Designing a minibinder for a DjlA N-terminal domain protein

The target is the co-chaperone DjlA N-terminal domain-containing protein from Synechococcales.

Target sequence: MDIQSSGALLKVLNLVAMADGHISAEEEHLLELLTTQYKLQAKIIAWQDDLDQPTSILSLASKIASEYHQLAYKTAIMVASISRADGEDDFVCMEEQQLLNNLAATFELSLEQIEAIRHQAEQELKKQPNLWEVLYSCFGSQFENPGLL

Starting binder: NERRRRRRRRRRRRKKMMILILFAIPAAIRLLRRHRDDEVARFLRRILRQLRQSYRRLADASDDDADAIAARSRVRIYIRVDIVAAIAIAAAQ

Here is the predicted structure of the unmutated complex.
Amino acid sequence: MDIQSSGALLKVLNLVAMADGHISAEEEHLLELLTTQYKLQAKIIAWQDDLDQPTSILSLASKIASEYHQLAYKTAIMVASISRADGEDDFVCMEEQQLLNNLAATFELSLEQIEAIRHQAEQELKKQPNLWEVLYSCFGSQFENPGLL
Amino acid sequence: NERRRRRRRRRRRRKKMMILILFAIPAAIRLLRRHRDDEVARFLRRILRQLRQSYRRLADASDDDADAIAARSRVRIYIRVDIVAAIAIAAAQ
């Protein structure tokens, strides 16, 4: 995966991971403070324009190469669905589902493709409950293992 | 039941943050290979060190410590991951 697609996908996954409910007043204040601090440093270093603008699914999806659209959608589903507890019936919350719907629409995925990818993601999560192993098996040959684990 | 639901939500958030870090680290390493020892490289090394530290803390955290750690950790991880992503997008330009 090219570096631009990787970066755009990482922003999508970040949005999906944060979309699991309400942000607290404490989190909102900390987010504003840290965003201001890091944007100032980023502007000095010279890549700041994307940090200053609100990020939309449309803008991010356009930066992901078309050959990775289905993989990106599958990955987003898997992040949204990770660690559903026993007895929790909803696979994803409404906010996550809205982001996933916007992503699928922007990638111009057919209803048949959406269902097939969703089914595949569900099957893979059931087979390998360790999400890192699942993600690595999907595209690990295109990423270097960081040795963090 | 309400306490149980809060624990489930915290566990999910912790795992999602850990997965985001695991995605962000390879991207940061690739970017470091493209930047010669300059201000971008120093900034990325600091972010990478902070992300690795956050991952270790999340991996070691008990459920009882989760509330205060999760709130501060979630926002910091979100911002650091977003910065790595923004640099990666900009590198293509």

All structures and outcomes here are model predictions, untested by experiment.

1. What does I19F+A27L+A91L do to the starting binder? I19 in helix 1 rests on target L131, while A27 (helix 1) and A91 (helix 3) make no steady contact. The variant is favored by the calculation and becomes the running best. F19 spreads over target T75, V79, I82, L131, V134 and L135, L27 reaches S6, and L91 reaches W47. The ring probably fills a hydrophobic patch better, though no mutation is tested alone.

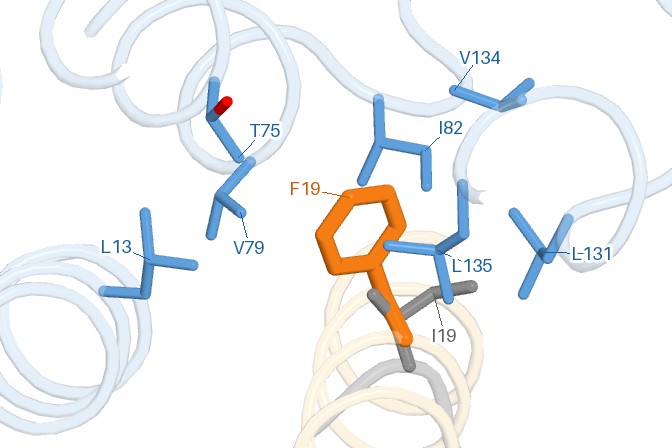
I19F near target V79, L131 and L135, with the old side chain gray, the new one orange and target residues blue. Here and below, any dashes link polar atoms that lie close in one sampled model; some don't hold up in repeat predictions, and the text doesn't count them.

2. How does A71N+V84Q+I87P fare in helix 3? A71 and V84 graze target E27 and L10, respectively, and I87 lies against W47. It is predicted to be strongly deleterious, with no reliable binding mode. Proline may disrupt the helix, but the polar replacements could also contribute.

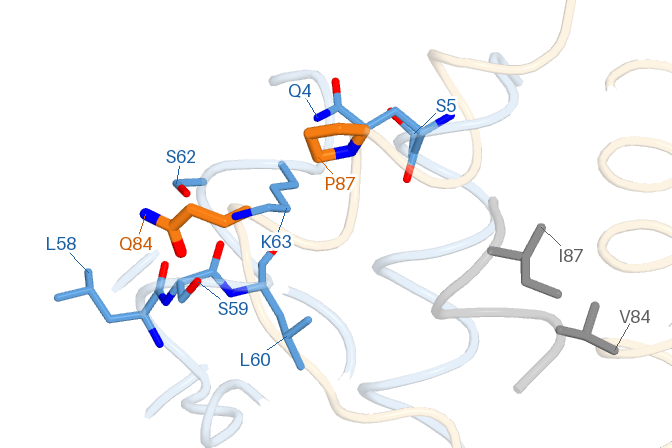
V84Q and I87P laid onto the earlier pose, with target Q4, S5, L60 and K63.

3. What follows from K16Q in helix 1? K16 forms salt bridges with target D20 and E96, hydrogen-bonds to the A80 backbone and contacts A17, V79 and I82, with the like-charged R84 nearby. Predicted affinity is far lower, and the complex cannot be modelled confidently. Neutral glutamine cannot form the salt bridges, which apparently outweigh any repulsion from R84.

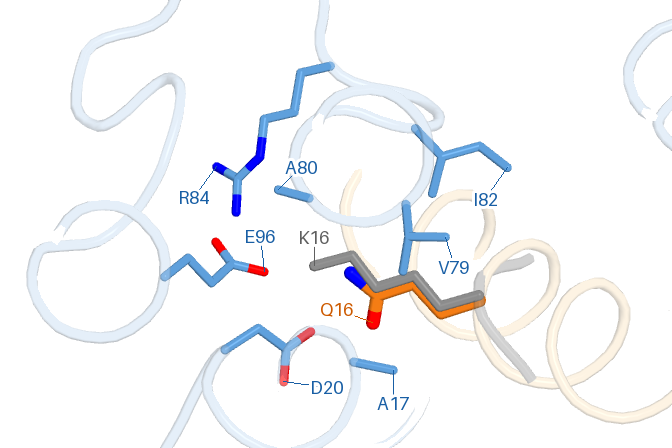
K16Q laid onto the earlier pose, with target D20, A80, R84 and E96.

4. What is the effect of Y55V in helix 2, where tyrosine touches the target's last residue, L149? It is predicted to be neutral, so the running best stands. Valine makes no steady contact, suggesting that this touch on the tail adds little.

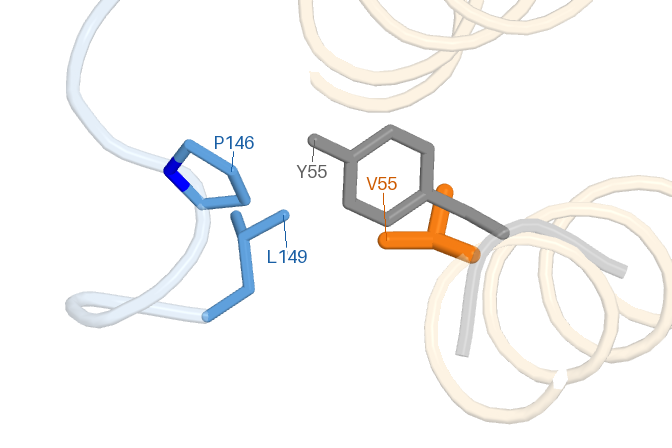
Y55V with target P146 and L149.

5. How does the calculation treat L20Y+R34F+R52Y? In helix 1, L20 sits against target L13, N14 and A17, and R34 against I3; R52 in helix 2 meets L149. The variant is heavily disfavored and has no dependable placement. Tyrosine may be too bulky for L20's site, although the other mutations cloud that reading.

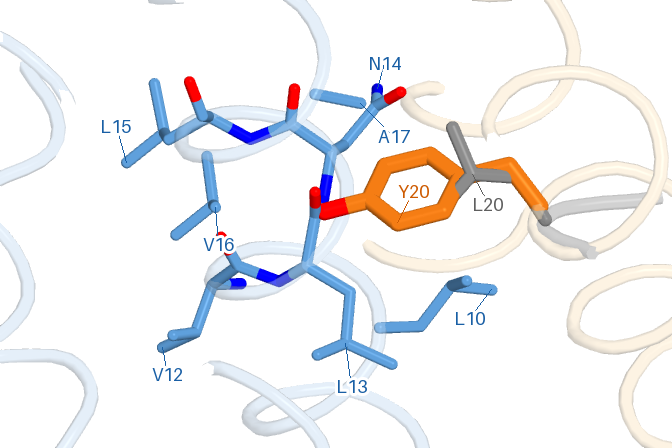
L20Y laid onto the earlier pose, with target L13, N14 and A17.

6. What happens with R56I, at a helix 2 residue that only brushes target L149? Predicted affinity is about the same, and the mutation is not kept. Isoleucine has no lasting contact, so this position seems peripheral.

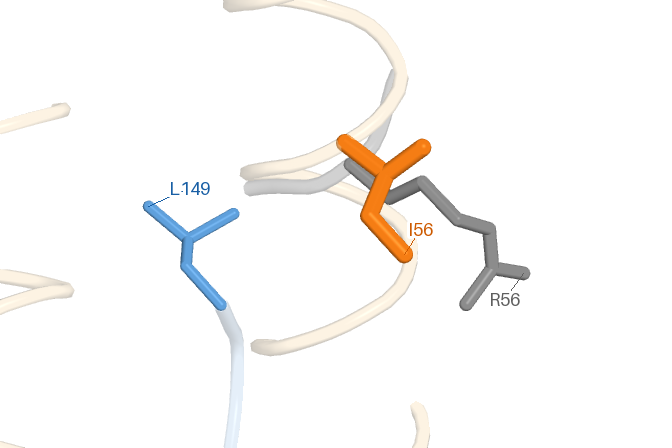
R56I beside target L149.

7. Where does A24G lead, given that this helix 1 alanine just skims target L10? It is predicted to destabilize the complex severely, leaving the binder's position uncertain. So faint a contact does not explain this. Glycine's flexibility may weaken the helix that carries F19, L20 and F23.

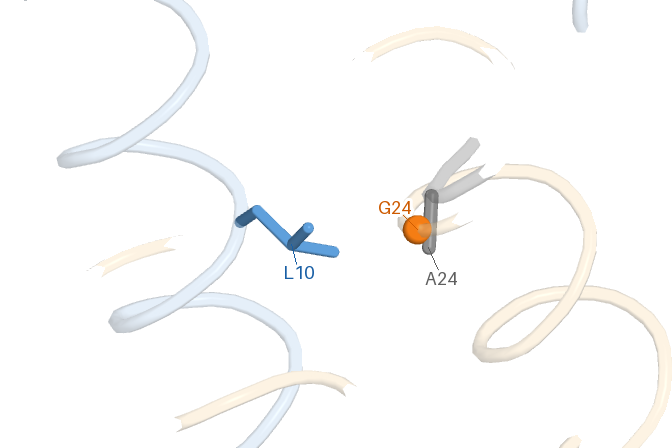
A24G laid onto the earlier pose, with target L10.

8. What comes of L22F+E39L+D82F? L22 (helix 1) contacts target L131, W132 and L135, E39 (helix 2) touches I45, and D82 (helix 3) forms a salt bridge with K11. The calculation strongly disfavors it, and the binder docks differently. F22 has no steady partner, L39 meets target L33, and F82 meets W132. Losing the salt bridge while adding greasy surface may encourage the shift.

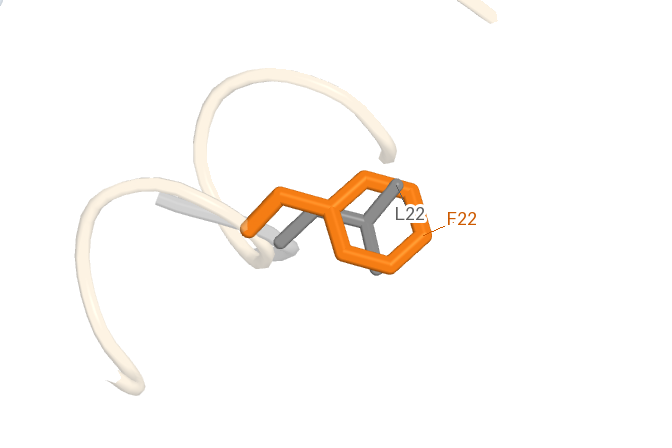
L22F, with the old binder laid onto the variant's pose and no target residue near enough to draw.

9. How does R52A, which shortens a helix 2 residue touching target L149, compare with the running best? It is predicted to be neutral and is left behind. Alanine touches target L148 instead, so the long, charged side chain appears dispensable.

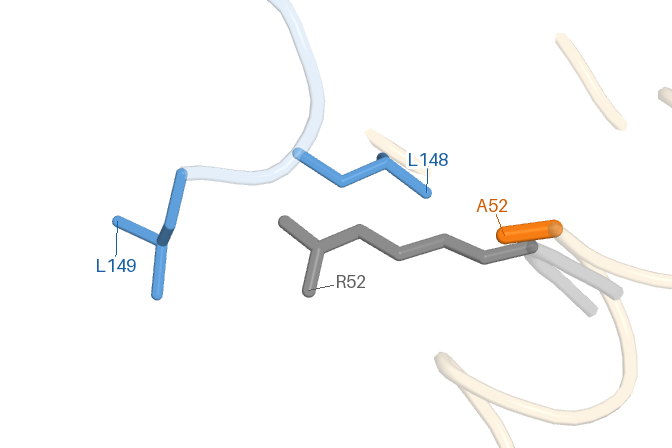
R52A with target L148 and L149.

10. What does K15I+L20V+F43Y bring? In helix 1, K15 leans on target I82, and L20 on L13, N14 and A17; F43 in helix 2 contacts Y38, Q41 and I45. Predicted affinity is much lower, with no trustworthy docking. Isoleucine and valine are β-branched and suit helices less well. Leucine may also fit position 20 better than either valine or tyrosine, though neither is tried alone.

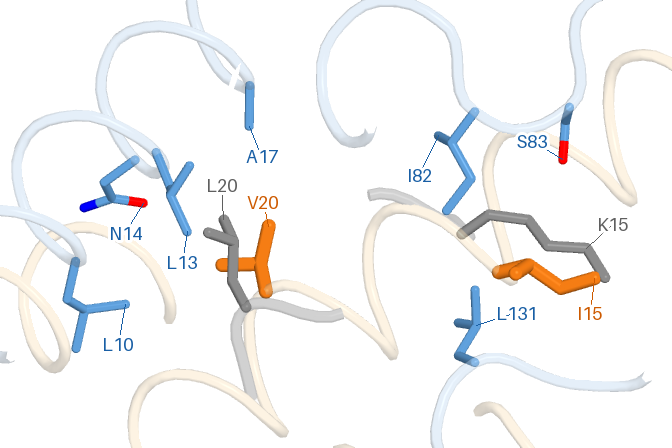
L20V and K15I laid onto the earlier pose, with target L13, N14, A17 and I82.

11. What results from L22A+F23L+L27F in helix 1? L22 contacts target L131, W132 and L135; F23 contacts S6, L9, L10, L13, F139 and F143; L27 touches S6. The calculation shows no clear preference, and the running best stays. A22 retains target L131 and W132, L23 meets L10, L135, F139 and F143, and F27 covers S6 and L10. The larger residue at 27 may offset the smaller ones on this hydrophobic face.

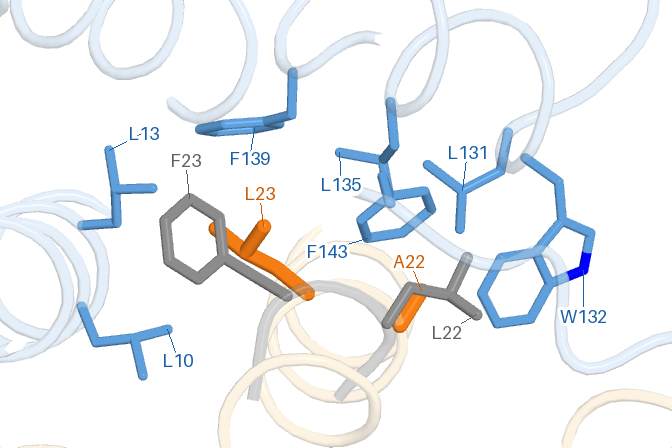
F23L and L22A with target L10, W132, L135, F139 and F143.

12. How does R34I+A85K+L91Y turn out? R34 in helix 1 touches target I3; in helix 3, A85 lies against G7, L10 and K11, and L91 against W47. It is predicted to be highly deleterious, and no convincing complex emerges. Lysine at 85 could crowd the target's helix and repel its K11, but the three effects cannot be separated.

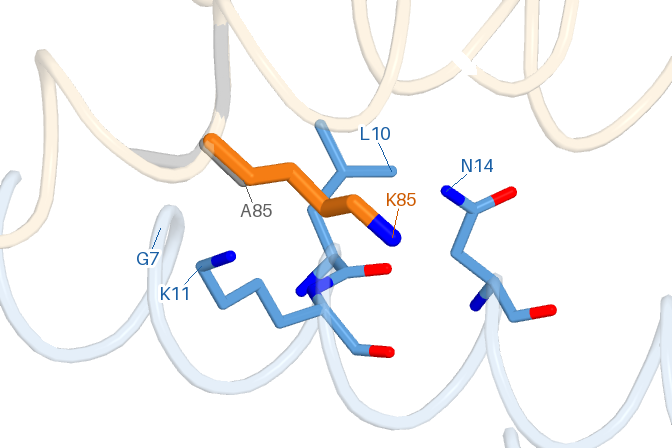
A85K laid onto the earlier pose, with target G7, L10, K11 and N14.

13. What does I79A do in helix 3, where isoleucine rests on target L31 and L34? It is predicted to stabilize the complex and becomes the running best. A79 contacts target L34 and Y38. Elsewhere, binder R13 trades its salt bridge with target D20 for a hydrogen bond to that residue's backbone and packing against D20 and G21. The smaller side chain may let the binder settle more comfortably.

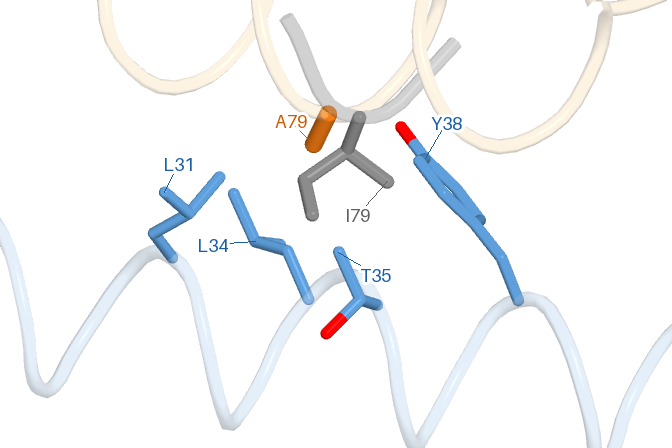
I79A with target L31, L34, T35 and Y38.

14. What about R12K+K16Q+V81I? In helix 1, R12 pairs with target D20 and touches S83, while K16 bridges D20 and E96 and bonds to the A80 backbone; V81 in helix 3 contacts L10 and N14. The variant is sharply disfavored, with no reliably placed binder. K16Q is similarly damaging alone and probably suffices here, so little can be said of the other two.

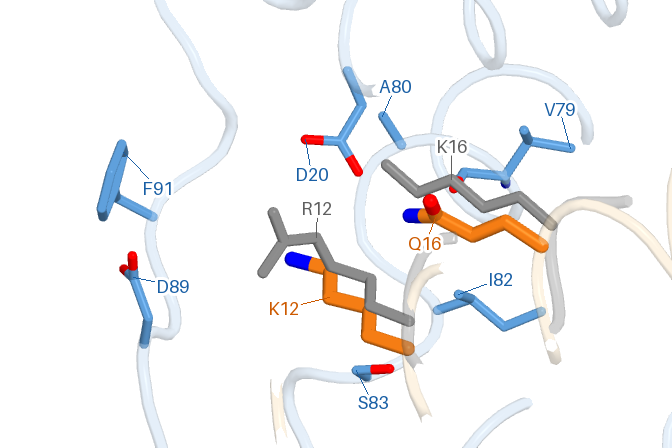
K16Q and R12K laid onto the earlier pose, with target D20, A80 and S83.

15. How does A85L fare, at the helix 3 position facing target G7, L10 and K11? It is predicted to destabilize the complex greatly. Leucine touches the same residues, and binder F23 gains target L135 and C138, but binder R13 and K16 lose their hydrogen bonds to the backbone of target D20 and A80. As with lysine, there is probably too little room opposite the glycine, and the extra bulk may lever the binder out of place.

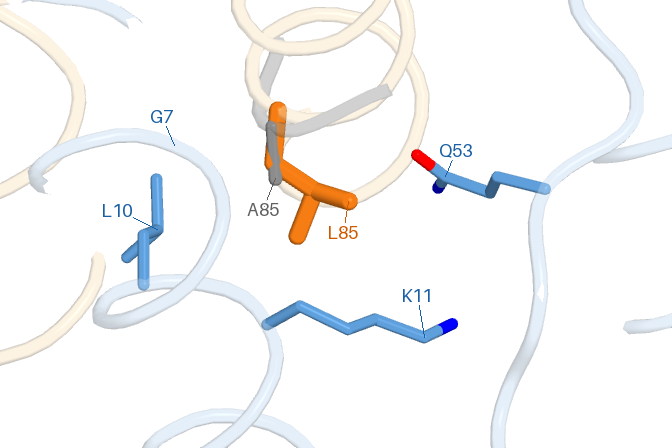
A85L with target G7, L10, K11 and Q53.

The best design overall carries I19F+A27L+I79A+A91L. It is favored over the start, and its interface is predicted with confidence.

Final binder: NERRRRRRRRRRRRKKMMFLILFAIPLAIRLLRRHRDDEVARFLRRILRQLRQSYRRLADASDDDADAIAARSRVRIYARVDIVAAIAIALAQ

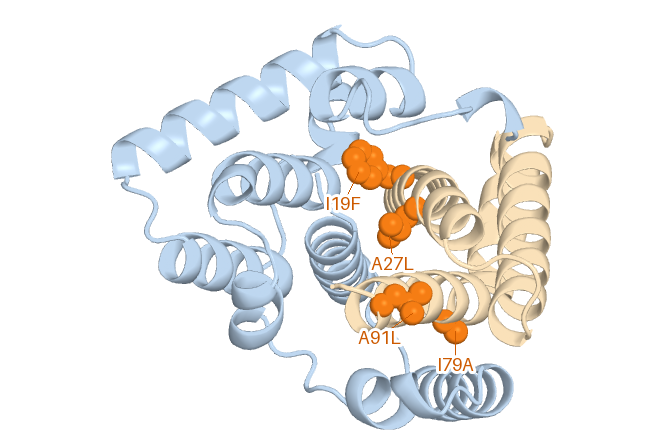
The final complex, with the target pale blue, the binder pale orange and the mutated side chains as orange spheres.

For this target, the predictions favor an interface carried mainly by binder helices 1 and 3. Helix 1 needs a positive charge at 16 for target D20 and E96, with R12 and R13 also engaging D20. Beside these belongs a hydrophobic face: phenylalanine at 19 for the patch around target V79, L131 and L135, leucine at 20 against L13 and A17, and nonpolar residues at 22, 23 and 27, whose sizes have some latitude. In helix 3, alanine is favored at 79, facing target L34 and Y38, and at 85, facing G7, while binder D82 pairs with target K11. Binder positions 52, 55 and 56, near the target's tail, appear tolerant.

The predictions argue most clearly against neutralizing 16, placing glycine at 24 or enlarging 85. Resizing 20, removing the charge at 82 and putting proline in helix 3 also look risky, though each is seen only alongside other mutations.